Side-chain swaps in a minibinder against ribonuclease VapC

The target was ribonuclease VapC from Hyphomicrobiales.

Target sequence: MLLETTIISKFSPDKNEKPSDAVKAWFHEQGEADALYLSAITIAEVEKGMRSLHRRGVIERAKRLNAWLDFILESFGDRILNVDPIVARIAGAMEDMATAKGRHPRLGDVIIAATAKGYGLTVITENLKDFVPLGVAVDLPAVFKP

Starting binder sequence: MTGEELVKILKDDSEFLFFVYVGIRMFARRVKRKYKEEEEIERHIERMARILKRLFTMKSEELAEIFDPENIRILVDYLFSLR

In silico complex, binder last:
Amino acid sequence: MLLETTIISKFSPDKNEKPSDAVKAWFHEQGEADALYLSAITIAEVEKGMRSLHRRGVIERAKRLNAWLDFILESFGDRILNVDPIVARIAGAMEDMATAKGRHPRLGDVIIAATAKGYGLTVITENLKDFVPLGVAVDLPAVFKP
Amino acid sequence: MTGEELVKILKDDSEFLFFVYVGIRMFARRVKRKYKEEEEIERHIERMARILKRLFTMKSEELAEIFDPENIRILVDYLFSLR
């Protein structure tokens, strides 16, 4: 399973939202199964958010997010998937298809979807409407739903 | 401190500490599975300890003091033994 940026960001040090016991158990089960992946683009998106906080003067939050990002890197290791040429070609095809349908997806979402497709993974996201049209396997486990 | 005591602290009912617990379990398996040499394993343990100290200094100086390299080594060994 490839975790889309909004899913992993729920567990950042700045969130006030407390995960349910069901969400905690789900993460534990998937972590035990070595089933959790991230895209390298998620790293870029978190880095951008951290630097935006810094530029806006929210320095202590930026420091916390930076430490959390380092924790993600050290925890996931090689389960953070690169955008190699195969993934890049899939992303180009997805973006062209979306454009032909009159859609304007975020490039980050296209690359995340292409990464999942290239590795045979399902995208886990709360933003189903942004990913379903890209032709990738997409899900939101029931534990994340109210 | 024992591995069990360290796990109890990380599994306390905070969404942040629970996520850290899941991440350390993933870290423990990756480090023990991927690296054969003790020096390489120690470098990763020291890096993780520094990262955790940074994370917890902003929440609790007491928690930050718990996660030195020796305690992370104990935690990694304990979590790997739970397979």

All structures and effects were computational predictions, and none was measured in a laboratory.

1. F19Y sharply decreased predicted affinity relative to the starting binder, which remained the template. In binder helix 2, Phe19 had nestled among target Ile8, Phe11, Trp68, Phe71 and Ile72, whereas the mutant could not be placed reliably on the target. Tyrosine adds only a hydroxyl, so this nonpolar pocket probably could not accommodate a group that needs both room and a hydrogen-bond partner.

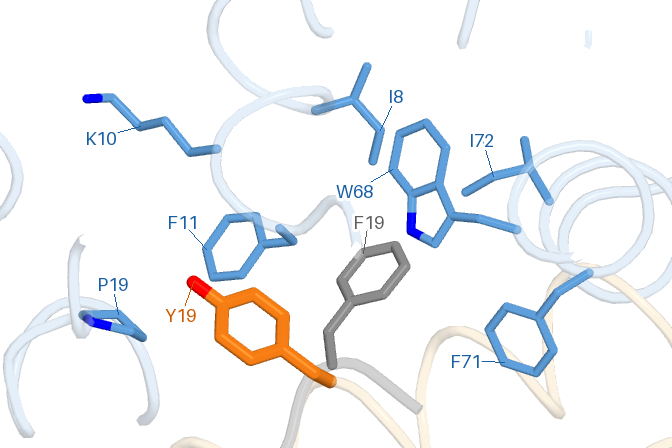
F19Y overlaid on the template pose, with the old side chain gray, the new one orange and target residues, including Phe11, Trp68 and Phe71, blue. Throughout, dashed lines are the polar contacts of just the one model drawn; a bond that most other predictions lack is treated as absent in the text.

2. Y21I was predicted to be harmless, but brought no gain and was not kept. Tyr21 in binder helix 2 only grazed target His28, and isoleucine did the same. Although some contacts shifted elsewhere, the aromatic ring and its hydroxyl appeared dispensable in this template.

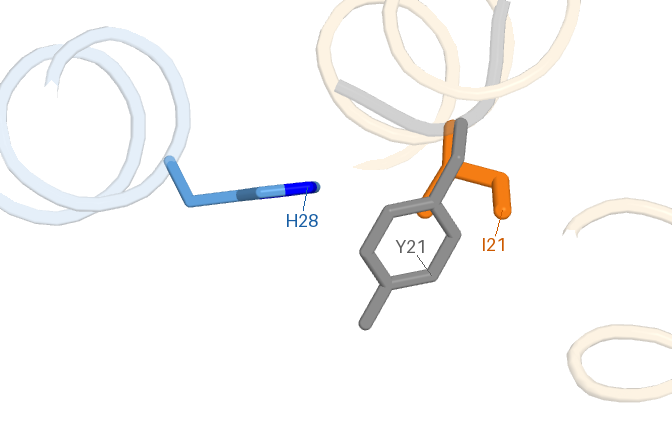
Y21I beside target His28.

3. Computed binding went down steeply with F18Q+F19Y, and the pair was discarded. In binder helix 2, Gln18 hydrogen-bonded to target Lys24, against which Phe18 had rested, while Tyr19 retained only target Phe11 from the original pocket. The pose shifted, and binder Glu15 lost contact with target Glu17 and Pro19. F19Y could have accounted for the decline, given mutant 1, leaving the effect of F18Q unknown.

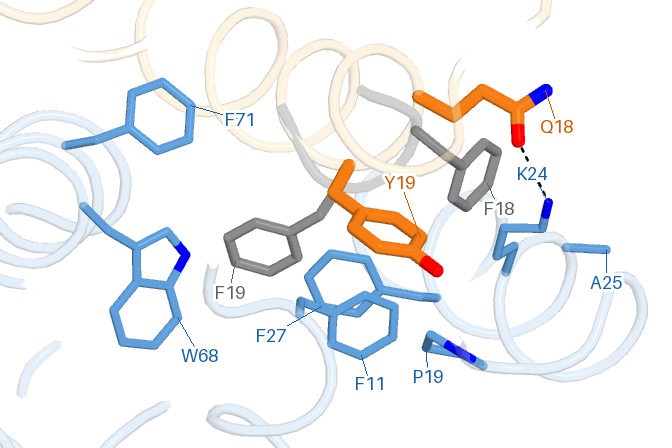
F18Q+F19Y with target residues including Phe11, Lys24, Trp68 and Phe71.

4. K34W+L52D was predicted to be very harmful and was not adopted. Lys34 in binder helix 2 had formed a salt bridge with target Asp78, and Leu52 in binder helix 3 had leaned against target Phe71. The mutant gave no dependable binding mode. Either removing the charge pair or placing a carboxylate beside an aromatic ring could have been responsible.

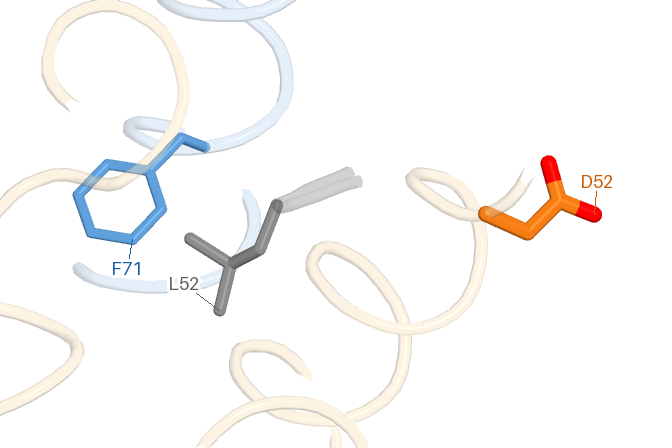
L52D overlaid on the template pose near target Phe71.

5. With F19G+K34L, predicted affinity decreased greatly, and the template stood. Glycine removed the binder ring that had filled the pocket around target Phe11 and Trp68, and leucine could not maintain the salt bridge to target Asp78. The modelled complex became uncertain. An empty pocket and a more flexible helix 2 were plausible causes, although neither swap was tested alone.

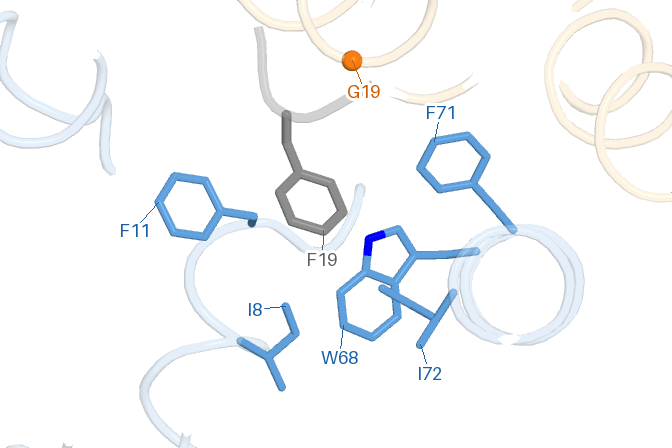
F19G overlaid on the template pose among target Ile8, Phe11, Trp68, Phe71 and Ile72.

6. D13L+F27Y sent computed binding far down and was dropped. Asp13 in binder helix 1 had only skimmed target Lys18, whereas Phe27 in binder helix 2 had lain against target Glu74. No trustworthy pose emerged for the mutant. Its closer contact made position 27 the likelier source of trouble, perhaps through a poorly accommodated hydroxyl, but the pair did not establish this.

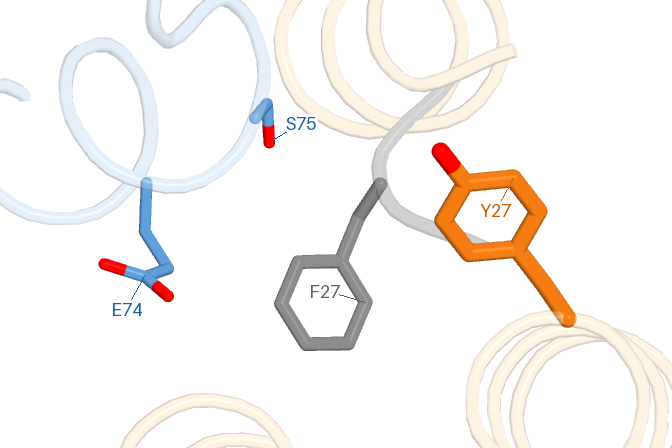
F27Y overlaid on the template pose beside target Glu74 and Ser75.

7. M58A+F80H produced a large decrease in predicted affinity, and neither swap was retained. Met58 in binder helix 3 had packed against target Lys63 and Arg64, while Phe80 in binder helix 5 had no consistent target partner. The mutant's placement was unresolved. Alanine may have sacrificed useful packing, or histidine may have disturbed the binder's own fold.

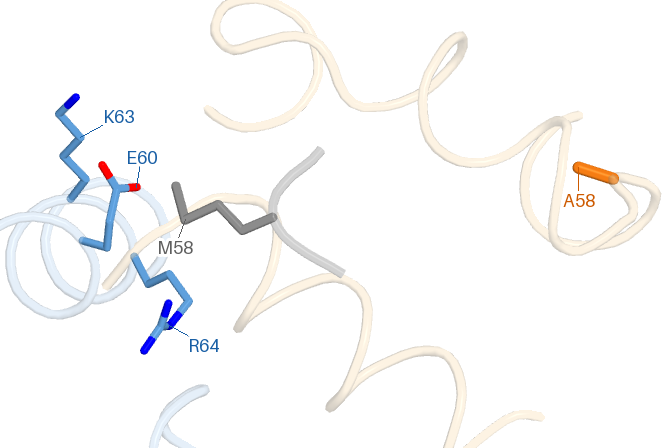
M58A overlaid on the template pose near target Glu60, Lys63 and Arg64.

8. The single swap M48R was predicted to be severely harmful and was rejected. Met48 in binder helix 3 had contacted target Phe71 and Glu74, and with arginine there the complex could not be modelled with confidence. Although arginine might have paired with the glutamate, burying its charge beside the aromatic ring probably cost more than such pairing could return.

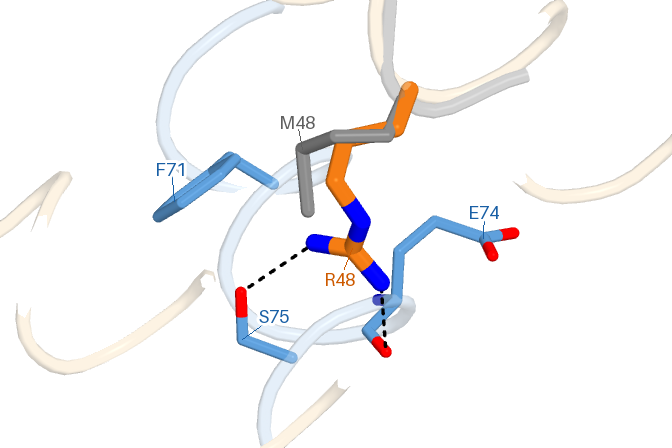
M48R with target Phe71, Glu74 and Ser75.

9. R54K+M58A left computed binding about level, so the template was unchanged. In binder helix 3, Arg54 had touched target Ala67 and formed a salt bridge with target Asp70, but Lys54 merely brushed the alanine. Binder Ala58 scarcely reached target Arg64, and binder Tyr21 gained packing against target His28. The lost contacts appeared expendable, which pointed toward F80H as the problem in mutant 7 without proving it.

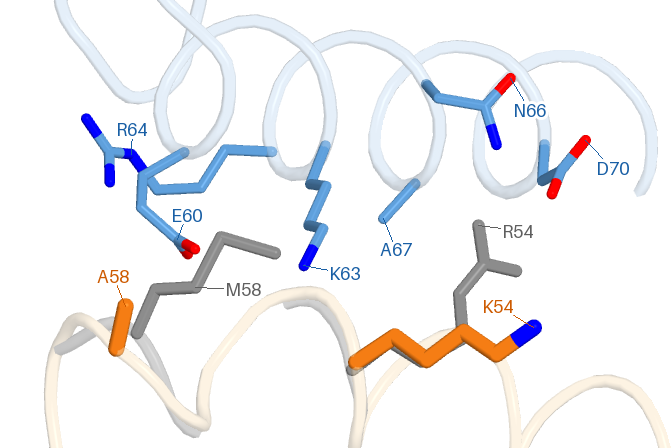
R54K+M58A with target residues including Lys63, Arg64, Ala67 and Asp70.

10. Predicted affinity held roughly steady with D13K+H44K, which was not carried forward. Lys44 in binder helix 3 turned the histidine's hydrogen bond to target Glu74 into a salt bridge, while binder Lys13 found no lasting partner. Binder Glu15 exchanged target Glu17 and Pro19 for a salt bridge with target Lys24. The new charge pairs may have added little, or been offset by lost packing.

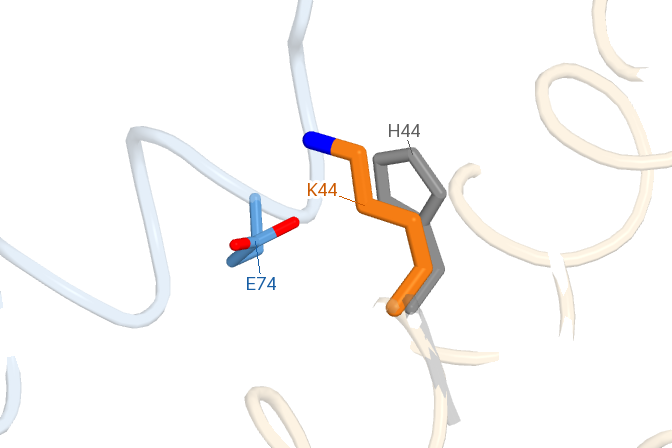
H44K beside target Glu74.

11. D13W was predicted to be harmless and no better, and was set aside. The faint contact between binder Asp13 and target Lys18 disappeared, and tryptophan made no persistent contact in its place. Tolerance of so bulky a residue suggested an exposed position, and strengthened the suspicion that F27Y had caused the decline in mutant 6.

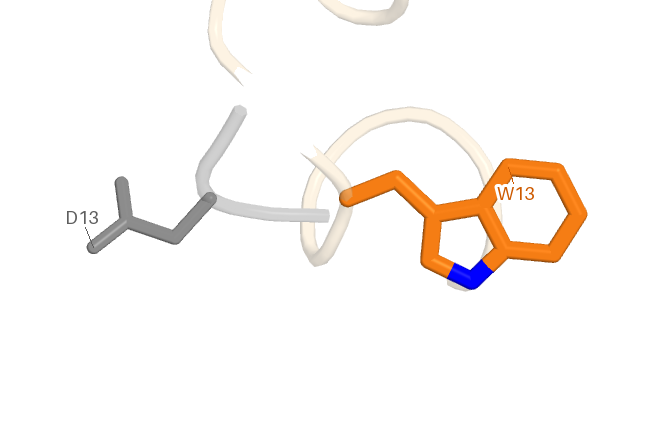
D13W, with the template binder overlaid on the mutant pose and no target residue near enough to draw.

12. For F19Y+R25H, computed binding went down heavily, and both swaps were discarded. Tyrosine again replaced the binder's pocket-filling Phe19, while the shorter, mostly neutral histidine replaced a helix 2 arginine that had paired with target Glu32. No reliable complex was obtained. Since F19Y alone had behaved similarly, the result said little about R25H beyond its failure to compensate.

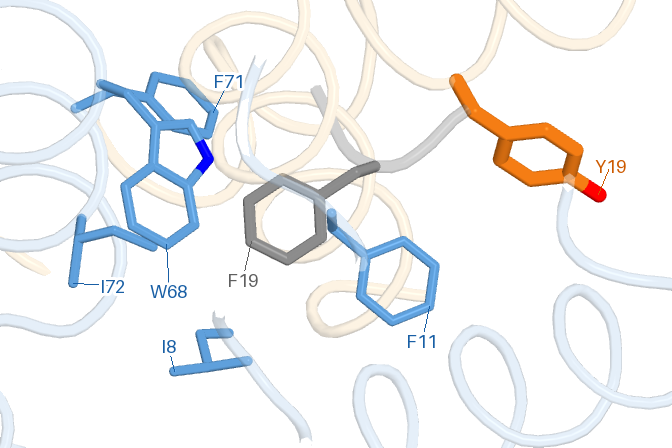
F19Y overlaid on the template pose with target Ile8, Phe11, Trp68, Phe71 and Ile72.

13. I24D+H44Q greatly decreased predicted affinity and was not kept. Ile24 in binder helix 2 had rested on target Phe71, and binder His44 had hydrogen-bonded to target Glu74. The mutant had no well-defined docking position. Glutamine can still donate a hydrogen bond, so the aspartate was the stronger suspect: as in mutants 4 and 8, a charge had replaced a nonpolar neighbour of target Phe71.

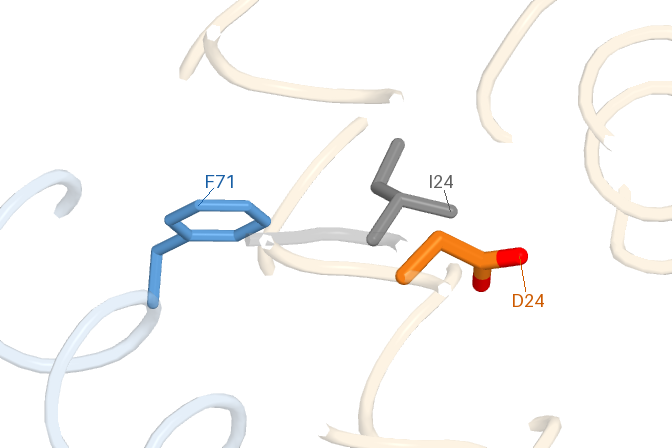
I24D beside target Phe71.

14. M58E greatly increased predicted affinity, and this mutant became the template. Like methionine, Glu58 in binder helix 3 lay against target Lys63 and Arg64. Its negative charge may have suited these basic residues, although no salt bridge appeared and the like-charged target Glu60 was close. Binder Phe16 gained contact with target Ser12 and a main-chain hydrogen bond with target Lys15, while binder Phe19 traded target Phe71 and Ile72 for Phe76. The local contacts did not fully explain the size of the gain.

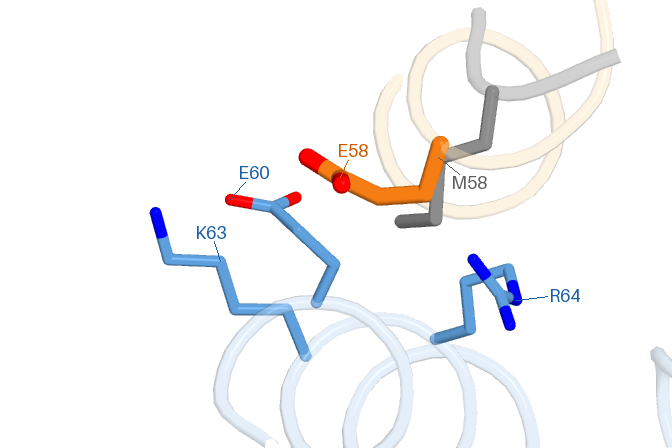
M58E among target Glu60, Lys63 and Arg64.

15. Against the new template, S14Y+I24W was predicted to be highly harmful and was rejected. Ser14, in the binder loop before helix 2, had contacted target Asn16, whereas tyrosine only grazed target Pro13. Binder Trp24 still met target Phe71, but binder Phe18 now reached target Ile8 and Phe11, and binder Asp12 lost a salt bridge with target Lys24. Added bulk at either position may have forced this rearrangement.

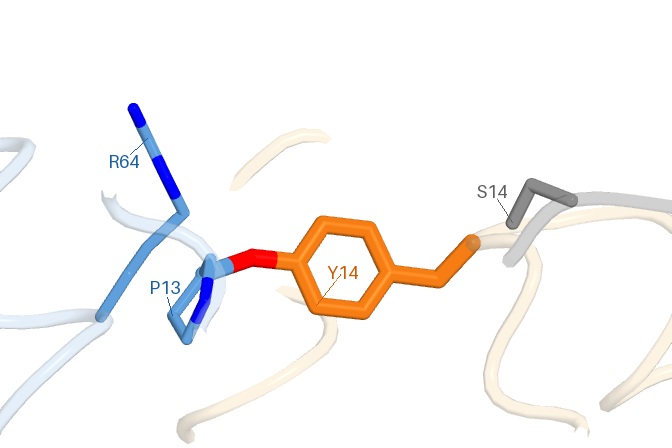
S14Y near target Pro13 and Arg64, with the template binder overlaid on the mutant pose.

16. R33M made no appreciable difference to computed binding and was not adopted. Arg33 in binder helix 2 had formed a salt bridge with target Asp34, and methionine made no sustained target contact. That bridge apparently contributed little, as is common for charge pairs exposed to water.

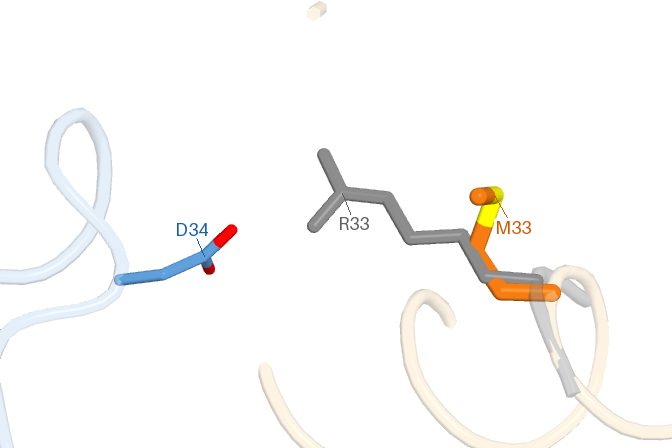
R33M near target Asp34.

17. Predicted affinity decreased with D12N+K59E, leaving the template in place. In binder helix 1, Asn12 reduced the salt bridge with target Lys24 to a glancing contact. In binder helix 3, Lys59 had hydrogen-bonded to target Asn16 and the backbone of target Pro13, whereas Glu59 paired with target Arg64. Binder Glu58 also lost its packing against target Lys63. The new bridge seemingly did not repay these losses, though the blame could not be divided between the swaps.

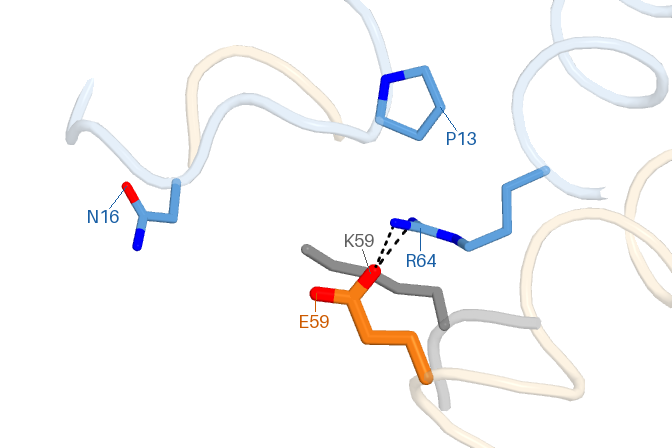
K59E with target Pro13, Asn16 and Arg64.

18. D13R+I45K was predicted to be helpful, and both swaps joined M58E in the template. Binder Arg13, like the aspartate, only skirted target Asn16, Lys18 and Pro19, now also brushing Glu17. Position 45 in binder helix 3 had no regular target contact before or after. Elsewhere, binder Phe16 gained target Phe11 but lost its main-chain bond to target Lys15, and binder Phe19 recovered target Phe71 and Ile72. The benefit may therefore have been indirect, and neither swap could be credited alone.

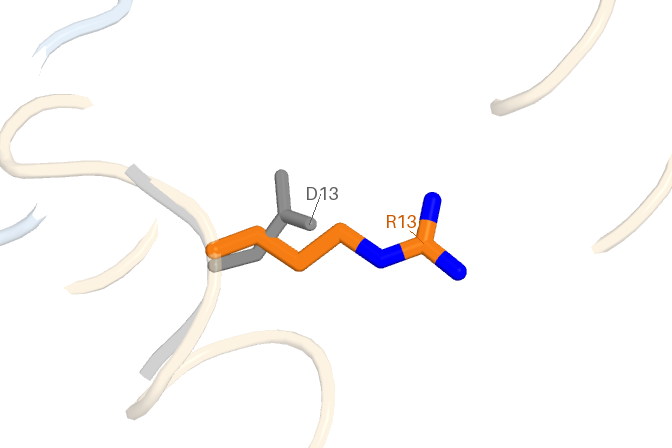
D13R, with no target residue near enough to draw.

19. Computed binding went down sharply with L55D, which was not retained. Leu55 in binder helix 3 had covered target Ala67, Trp68 and Phe71, but aspartate reached only the alanine. Binder Asp12 also lost its salt bridge with target Lys24, and binder Ser14 its contact with target Asn16. A short, charged side chain was probably a poor match for this aromatic surface.

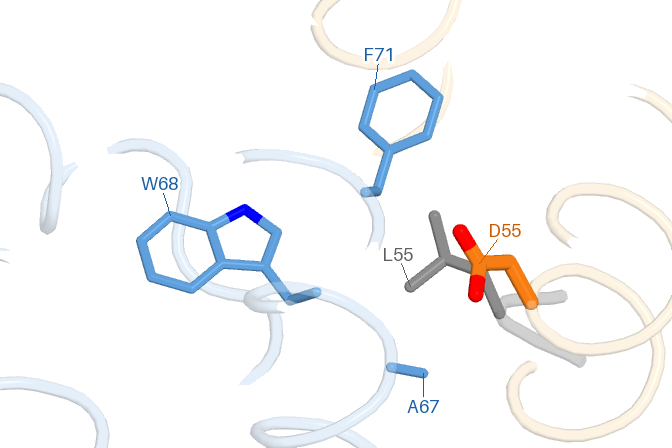
L55D with target Ala67, Trp68 and Phe71.

The best design overall carried D13R+I45K+M58E. Its interface was modelled with confidence, and its predicted affinity was far above that of the starting binder.

Final binder sequence: MTGEELVKILKDRSEFLFFVYVGIRMFARRVKRKYKEEEEIERHKERMARILKRLFTEKSEELAEIFDPENIRILVDYLFSLR

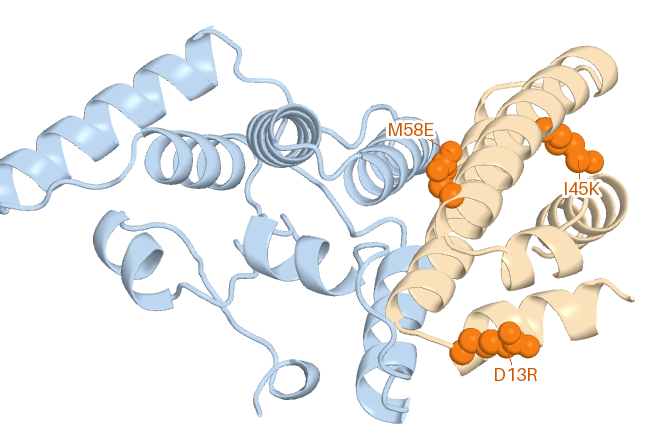
The final complex, with the target pale blue, the binder pale orange and the side chains of D13R+I45K+M58E as orange spheres.

Taken together, the predictions favored a nonpolar face on binder helices 2 and 3, set against target Phe11, Trp68 and Phe71. Single swaps supported phenylalanine at binder position 19 and uncharged, hydrophobic side chains at 48 and 55, here methionine and leucine. Binder Ile24, Phe27 and Leu52 also appeared worth preserving, although that evidence came only from paired swaps. Binder Phe16 and Val20 contacted the same aromatic patch but were never varied.

Around this core, the predictions favored glutamate over methionine at binder position 58, facing target Lys63 and Arg64, and the combination of binder Arg13 and Lys45. They also favored keeping binder Asp12 and Lys59, changed only as a pair, opposite target Lys24 and the target loop bearing Pro13 and Asn16. A salt bridge was not in itself a good guide: mutants that lost one at binder position 33 or 54, or gained one at 44, had about the same predicted affinity.

The clearest changes to avoid were a hydroxyl on binder Phe19 and charges in place of the nonpolar residues surrounding target Phe71. Every mutant with either feature lost much of its computed binding. Glycine at binder position 19, added bulk at 14 and 24, and histidine in place of binder Phe80 were also suspect, though none was tested alone.